Biochemist: A tryptophan sits near the N-terminus of our target, an AraC family transcriptional regulator from Bacillota, perhaps just one domain of it. We start with an 88-residue minibinder.

Target: MGWVESIQKAIDYIEEHLLEDLTIESISRQANASAFHFQRTFTILTDISIGEYIRRRRLTLAAQEISSTNGKVIDLAYKYGYDTPEAFSKAFRRQHGVSPSEARKYMGKLKFYERLMIQVILKGAKPITISLKGIPFN

Starting binder: SYAEMLKEFISYLENGEIEQIQVYRNRVVYVRRKRGGEGEAEVEVIVVEEEEEEEETEEEREARLRRRKMKLEEVLKEDYEEELRRQQ

Co-folded model of the target and the binder:
């Protein structure tokens, strides 16, 4: 399954560089694919765009940091790639149903998107019951 | 090589050898309000795991997998042909 591993390398690269300036070109290069083919492949596999994946992951990590630290919302907005605190708060609320300030004080339901893992199971392979426990939120 | 990886996976698609493609799930985490009032903040995290992909009937899951395989086969064949041109 070399091709599946190449796609997973690109996903791992996104996760390693999540708070940096990511480009489609740098991400697709990790999978040995052109930006054009990688984007189409990613959407077929995941039903979301690479940009949406990155946004969901960034907002998930932001919520974890808000819940565990006393950092200022304005600093978190810039850390997580937003040009303004207002844009950050709007996106944060869209995903989590509450503002960053509300999440810090008294939280509603937070929606965490886990990092993507892609598995392909061939016919005749023994099914593996995958634990629903992902990697701890840290 | 990348061309060889593509050829191998296209073969799995063409030969109907793929049983399942698993792609990831949402997880919902409840975070409780702090306890003890204003003197000290405590945050309790309650994790609720949800299996969103398990809501589909078996028939719906099989149709979604079939559609995904068809789209993927098309894209990967295009990618493969382009990769061969790069090697010239």
């Amino acid at each position: 399954m070399g091709w599946v591993e190449s796609i997973q390398k690109a996903i791992d690269y996104i996760e390693e560089h999540l708070l940096e300036d990511l480009t489609i070109e740098s991400i697709s290069r990790q999978a040995n694919a052109s930006a054009f083919h990688f984007q189409r492949t990613f959407t077929i596999l995941t039903d979301i765009s690479i940009g949406e994946y990155i946004r969901r992951r960034r907002l998930t990590l932001a919520a974890q940091e808000i819940s565990s630290t006393n950092g200022k919302v304005i600093d978190l907005a810039y850390k997580y790639g937003y040009d303004t605190p207002e844009a950050f708060s709007k996106a944060f609320r869209r995903q989590h149903g509450v503002s960053p300030s509300e999440a810090r004080k008294y939280m509603g339901k937070l929606k965490f998107y886990e990092r993507l893992m892609i598995q392909v199971i061939l016919k005749g392979a023994k099914p593996i019951t995958i634990s629903l426990k992902g990697i701890p939120f840290n | 090589s990348y061309a060889e990886m593509l050829k191998e996976f296209i073969s799995y698609l063409e030969n109907g050898e793929i049983e399942q493609i698993q792609v990831y799930r949402n997880r919902v985490v409840y975070v409780r309000r702090k306890r003890g009032g204003e003197g000290e903040a405590e945050v309790e995290v309650i994790v609720v795991e949800e299996e969103e992909e398990e809501e589909e009937t078996e028939e719906e899951r099989e149709a979604r997998l079939r559609r995904r395989k068809m789209k993927l086969e098309e894209v990967l064949k295009e990618d493969y042909e382009e990769e061969l041109r790069r090697q010239q």

How do they meet?

Structural biologist: All structures and outcomes here are computed, with no experimental confirmation. Both binder helices surround that tryptophan, Trp3, while the binder's first two strands pair with target strands around Ile121 and Phe112.

Biochemist: What does p.Ile18Met/p.Val43Ala/p.Arg68Glu do to the binder?

Structural biologist: It brings a large predicted loss, with no reliable pose. Originally, loop residue Ile18 touches target Val120, and Val43 has no steady partner. Arg68, in the second helix, forms a salt bridge with target Asp47. Glutamate could repel that aspartate, but the mutations aren't tested separately.

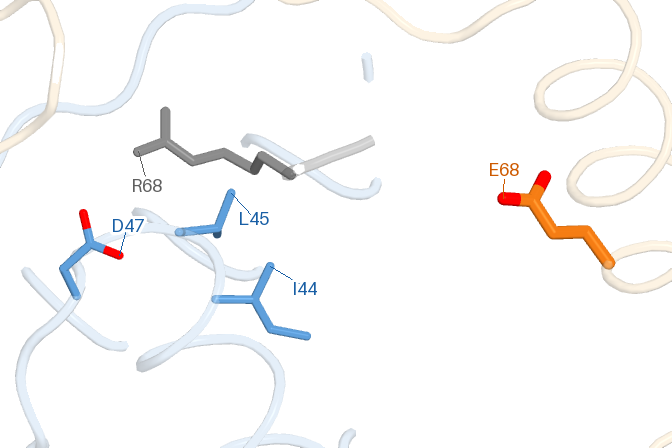
Binder p.Arg68Glu overlaid on the earlier pose near target Ile44, Leu45 and Asp47, with the old side chain gray, the new orange and target residues blue. Throughout, dashed lines are the polar contacts of just the one model drawn; the text follows the consensus of the predictions, so the two can differ.

Biochemist: And p.Glu52Asp/p.Leu72Ile?

Structural biologist: The predicted loss is large. Shortening loop residue 52 removes its salt bridge to target Lys111. In the second helix, Ile72 keeps target Trp3 but loses Ile44. Even conservative mutations alter reach and shape, which may matter here.

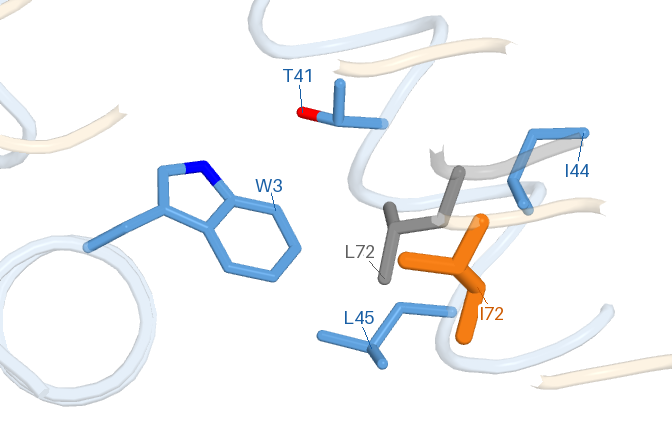
Binder p.Leu72Ile with target Trp3, Thr41, Ile44 and Leu45.

Biochemist: How about p.Phe9Gly/p.Gln22Leu?

Structural biologist: A large predicted loss, leaving the placement uncertain. Phe9, in the first helix, nestles among target Met1, Trp3, Val4 and Val120; glycine removes its ring and may loosen the helix. Strand residue Gln22 binds target Gln119 through backbone atoms, which leucine retains.

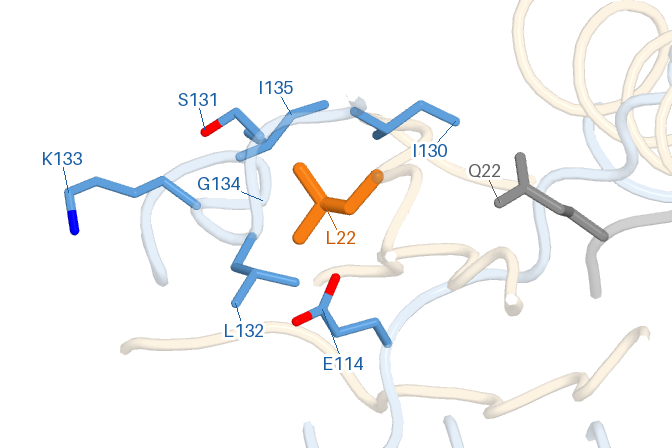
Binder p.Gln22Leu overlaid on the earlier pose, with target Glu114 and Ile130 through Ile135.

Biochemist: What comes of p.Gln22Phe/p.Arg68Phe/p.Glu78Ser?

Structural biologist: Another large predicted loss, without a dependable pose. Phe22 could still pair by its backbone, but the other substitutions remove second-helix charges that met target Asp47 and Arg40. Their individual costs are unknown.

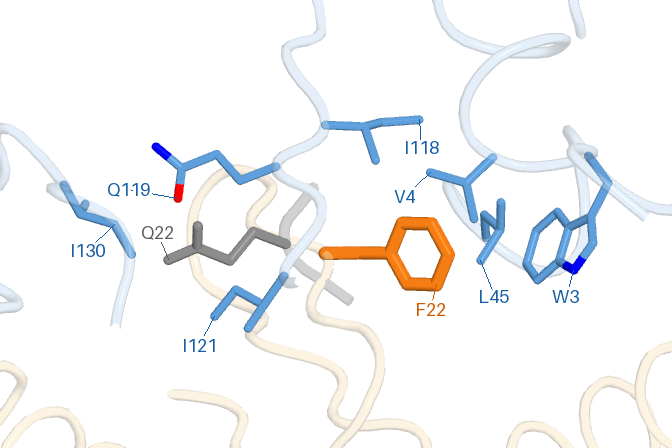
Binder p.Gln22Phe with target residues including Ile118, Gln119 and Ile121.

Biochemist: And p.Asn26Ser/p.Glu78Phe?

Structural biologist: The prediction is essentially unchanged, so we keep the starting design. Loop residue 26 still touches target Tyr113. Position 78 trades its salt bridge with target Arg40 for contact with Phe36, suggesting that this bridge is replaceable.

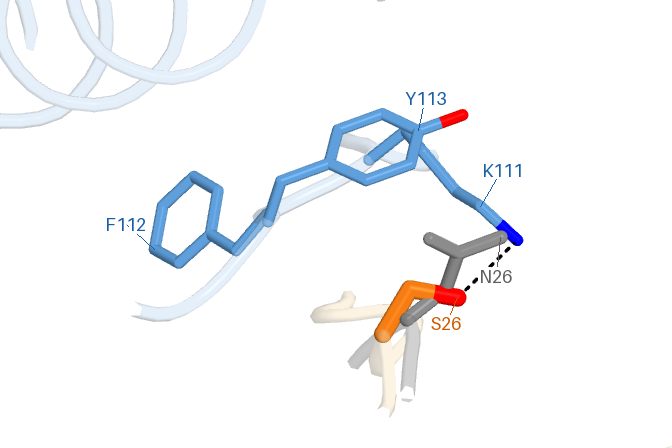
Binder p.Asn26Ser beside target Lys111, Phe112 and Tyr113.

Biochemist: Where does p.Glu8Gln/p.Tyr30Phe/p.Val31Leu land?

Structural biologist: At a large predicted loss, with no trustworthy pose. Glu8 only grazes the target's N-terminus. On the second strand, Tyr30 hydrogen-bonds to target Lys109 and Val31 rests against Leu110. Removing the hydroxyl or enlarging the valine might disturb that fit.

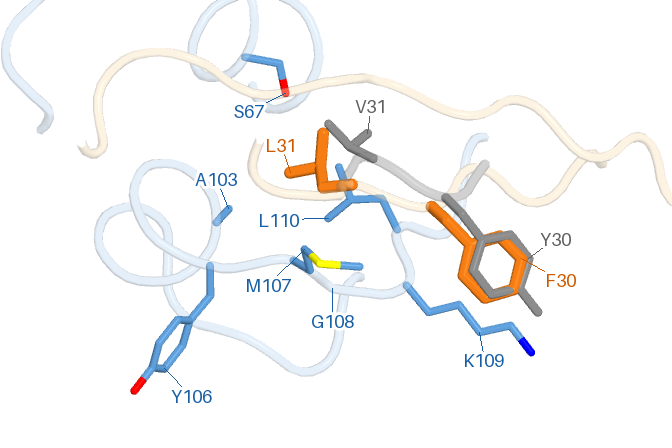
Binder p.Val31Leu/p.Tyr30Phe with target residues including Tyr106, Lys109 and Leu110.

Biochemist: What about p.Gly16Met/p.Glu19Ser/p.Asp79Asn?

Structural biologist: A large loss is predicted, and the pose is unresolved. Gly16's backbone bonds to target Lys123, strand residue Glu19 lies against Ile121 and Lys123, and helical Asp79 meets His37. Methionine may resist a loop shape that glycine allows, although any of these mutations could contribute.

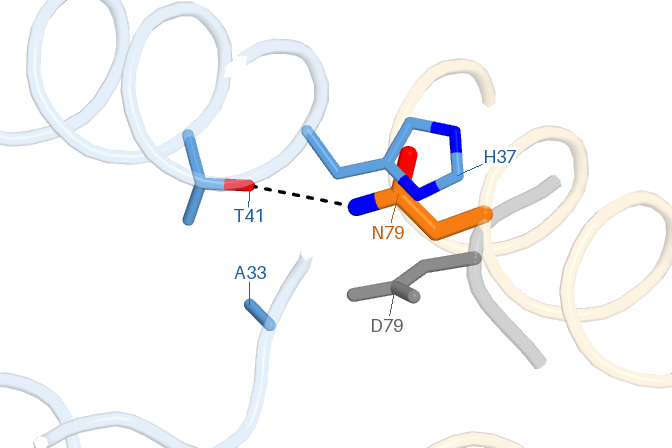
Binder p.Asp79Asn near target Ala33, His37 and Thr41.

Biochemist: And p.Phe9Met/p.Glu19Asp/p.Tyr24Glu?

Structural biologist: This design suffers a large predicted loss and has no clear placement. Methionine lacks the flat ring that Phe9 sets against target Trp3. Aspartate generally suits strands poorly, and position 24, previously just brushing target Arg115 through Met117, gains a charge.

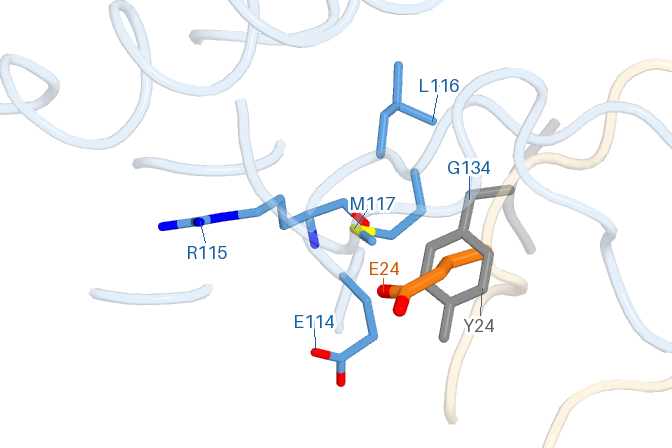
Binder p.Tyr24Glu near target Glu114 through Met117 and Gly134.

Biochemist: How does p.Val29Leu/p.Leu76Ile fare?

Structural biologist: It gives a plain predicted loss. Ile76, in the second helix, retains target Trp3. Leu29 keeps target Phe112 and reaches Ile135, but loses its backbone bond to Leu110. Binder Arg27 also loses its bond to target Phe112, so weaker strand pairing is a plausible cause.

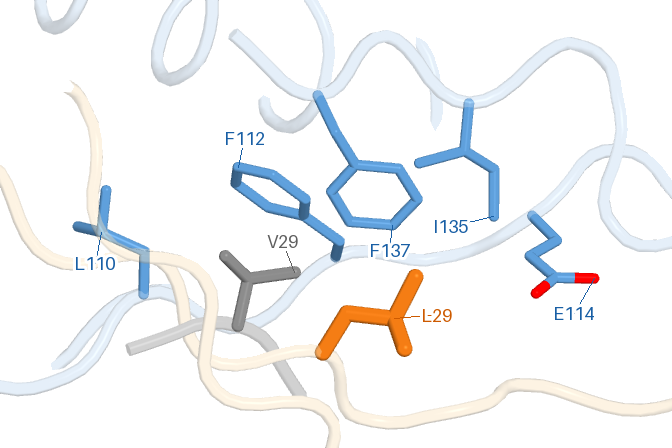
Binder p.Val29Leu with target residues including Leu110, Phe112 and Ile135.

Biochemist: And p.Phe9Val/p.Arg33Tyr?

Structural biologist: The result is a large predicted loss, with no convincing pose. Valine offers the target's Trp3 patch less surface, while tyrosine replaces a second-strand arginine that hydrogen-bonds to target Tyr106. Every Phe9 replacement accompanies a loss, though always alongside other mutations.

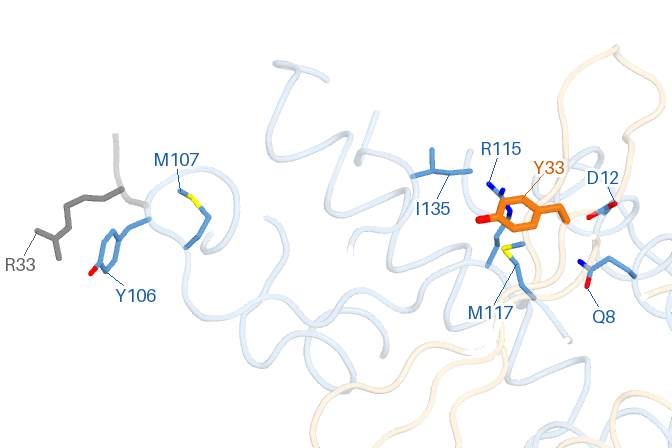
Binder p.Arg33Tyr overlaid on the earlier pose, with target residues including Tyr106 and Met107.

Biochemist: What happens with p.Arg25Leu/p.Arg27Phe/p.Glu51Asn?

Structural biologist: A plain predicted gain makes this the best design so far, and all three mutations carry forward. Loop residue Arg25 hardly reached the target, whereas Leu25 settles among its Thr46, Ile48, Tyr53 and Leu116. Position 27 gives up a salt bridge to target Glu114 and its backbone bond to Phe112, instead lying against Lys111 and Tyr113. Binder Val28 now pairs with target Phe112, and binder Asn26 with Glu114, so the strand register shifts. Position 51 has no steady contact either way. Burying leucine in that largely hydrophobic pocket probably helps, though no design isolates it.

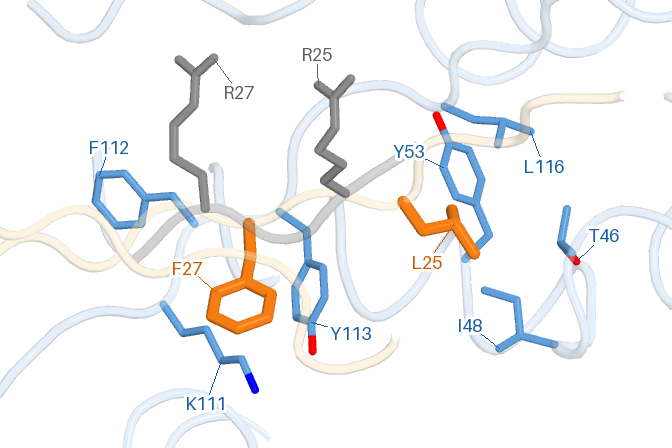
Binder p.Arg27Phe/p.Arg25Leu with target Thr46, Ile48, Tyr53, Lys111 through Tyr113 and Leu116.

Biochemist: On that background, what about p.Gln20Lys/p.Leu72Trp?

Structural biologist: We get a large predicted loss and no credible pose. Strand residue Gln20 pairs with target Ile121, and Leu72 fits against target Trp3 and Ile44. Tryptophan may be the wrong shape for that space, but the added lysine charge could also matter.

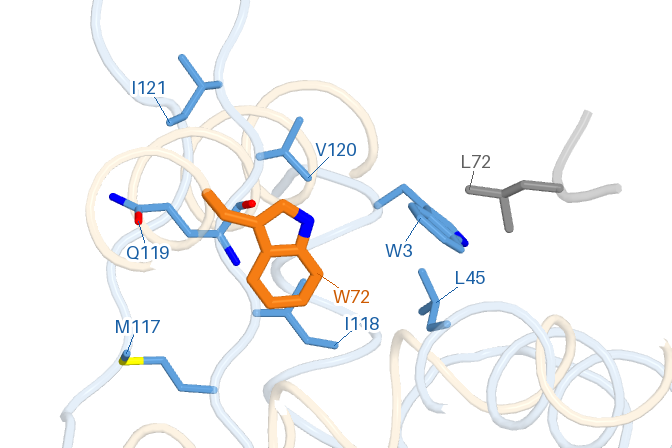
Binder p.Leu72Trp overlaid on the earlier pose, with target residues including Trp3 and Leu45.

Biochemist: And p.Glu19Asp/p.Glu42Lys?

Structural biologist: Again the predicted loss is large, and the placement doubtful. Loop residue Glu42 has no steady target partner, so suspicion falls on shortening Glu19, beside target Ile121 and Lys123. The charge reversal could still act indirectly.

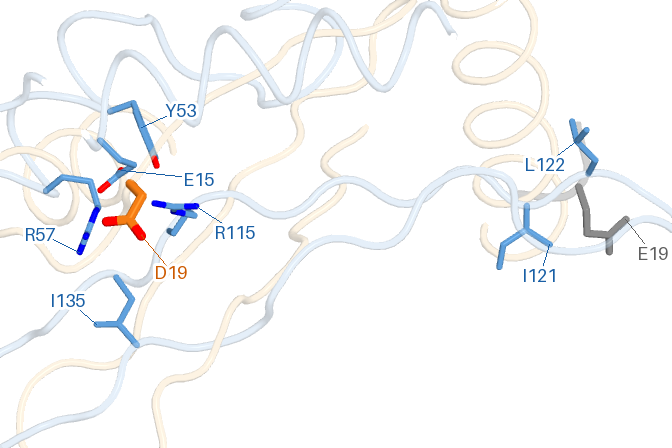
Binder p.Glu19Asp overlaid on the earlier pose, with target residues including Ile121 and Leu122.

Biochemist: How about p.Tyr30Leu/p.Lys71Arg/p.Glu78Gly?

Structural biologist: A large predicted loss comes with a different pose. In the best design so far, Tyr30 pairs with target Leu110 and leans on Phe112 and Phe137; Leu30 has no steady contact. Helical Arg71 keeps target Ile44, while Gly78 loses Arg40. Since phenylalanine is tolerated at 78, the missing Tyr30 ring or glycine's flexibility seems likelier to matter than that salt bridge.

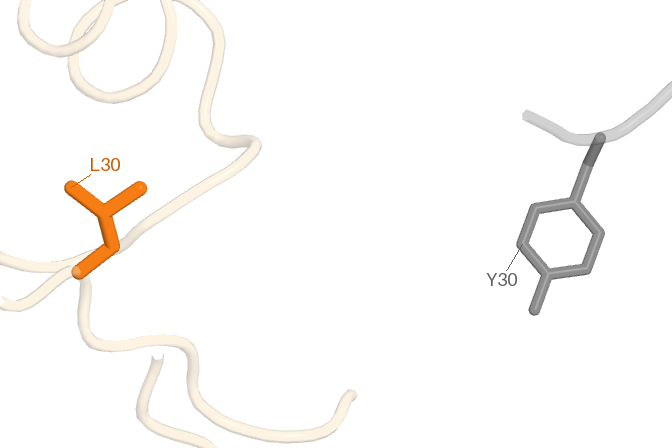
Binder p.Tyr30Leu, with the old binder overlaid on the new pose and no target residue near enough to draw.

Biochemist: And p.Gln20Asn/p.Lys71Glu?

Structural biologist: These give a plain predicted gain, and both stay in the new best design so far. Asn20 preserves the backbone bond and packing with target Ile121, and Glu71 still touches target Ile44. Elsewhere, binder Val29 gains target Lys111 and binder Val48 gains Lys109, while binder Leu72 loses Ile44. The contacts don't clearly explain the gain.

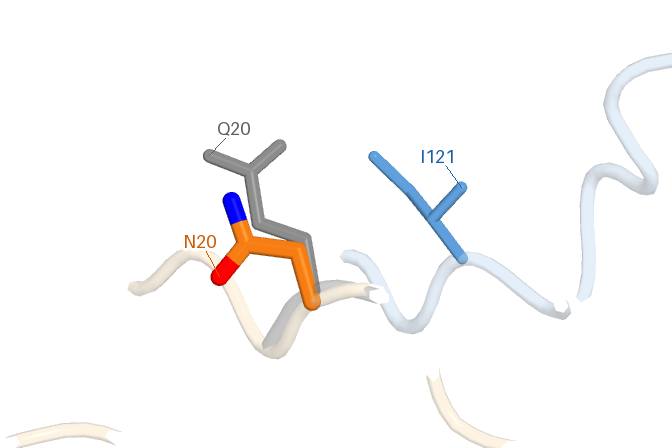
Binder p.Gln20Asn beside target Ile121.

Biochemist: What does p.Val23Leu/p.Asn26Pro do from there?

Structural biologist: It produces a large predicted loss. Strand residue 23 keeps target Thr46 and Ile118 but exchanges Leu45 for Leu116. Proline has no backbone amide hydrogen, and position 26 loses its bond to target Glu114. Binder Leu25 also loses target Thr46, Ile48 and Tyr53, suggesting that either mutation, or both, displaces the loop.

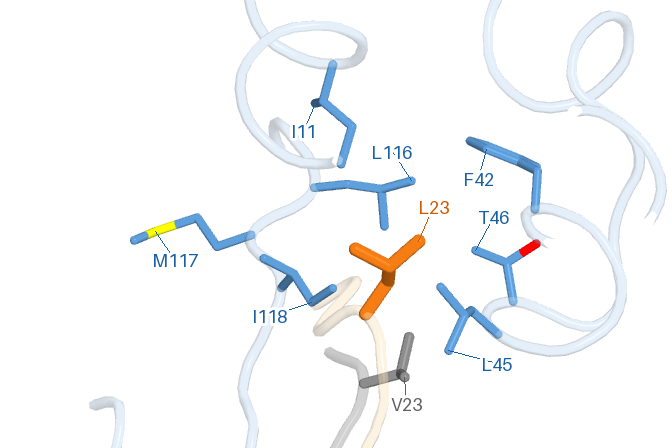
Binder p.Val23Leu with target residues including Leu45, Thr46, Leu116 and Ile118.

Biochemist: Which design is best overall?

Structural biologist: The one carrying p.Gln20Asn/p.Arg25Leu/p.Arg27Phe/p.Glu51Asn/p.Lys71Glu, a predicted gain over the start with a confidently modelled interface.

Final binder: SYAEMLKEFISYLENGEIENIQVYLNFVVYVRRKRGGEGEAEVEVIVVEENEEEEETEEEREARLRRRKMELEEVLKEDYEEELRRQQ

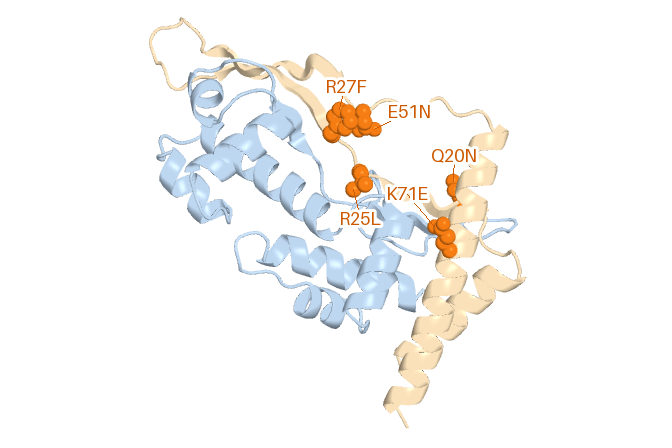
The final complex, with the target pale blue, the binder pale orange and side chains differing from the start as orange spheres.

Biochemist: So what does this target want?

Structural biologist: The predictions favor hydrophobic packing joined to continuous strand pairing, although the mutations come in groups, so individual preferences are inferred. Around target Trp3, they favor aromatic binder Phe9 and leucines at 72 and 76. Binder positions 19 to 24 should pair along target Ile121 to Met117, with glutamate at 19 and compact valine at 23.

The adjoining binder loop does best with hydrophobic Leu25 against target Ile48, Tyr53 and Leu116, and a backbone at 26 free to bond with Glu114. On the second strand, the predictions favor aromatic Phe27 and Tyr30 beside target Tyr113 and Phe112. Positive binder Arg68 complements target Asp47, while position 78 looks more flexible in its requirements.

They argue against replacing Phe9, shortening Glu19, reshaping Leu72, putting proline at 26 or removing the charge at 68, and against assuming that a conservative mutation will leave the strand pairing intact.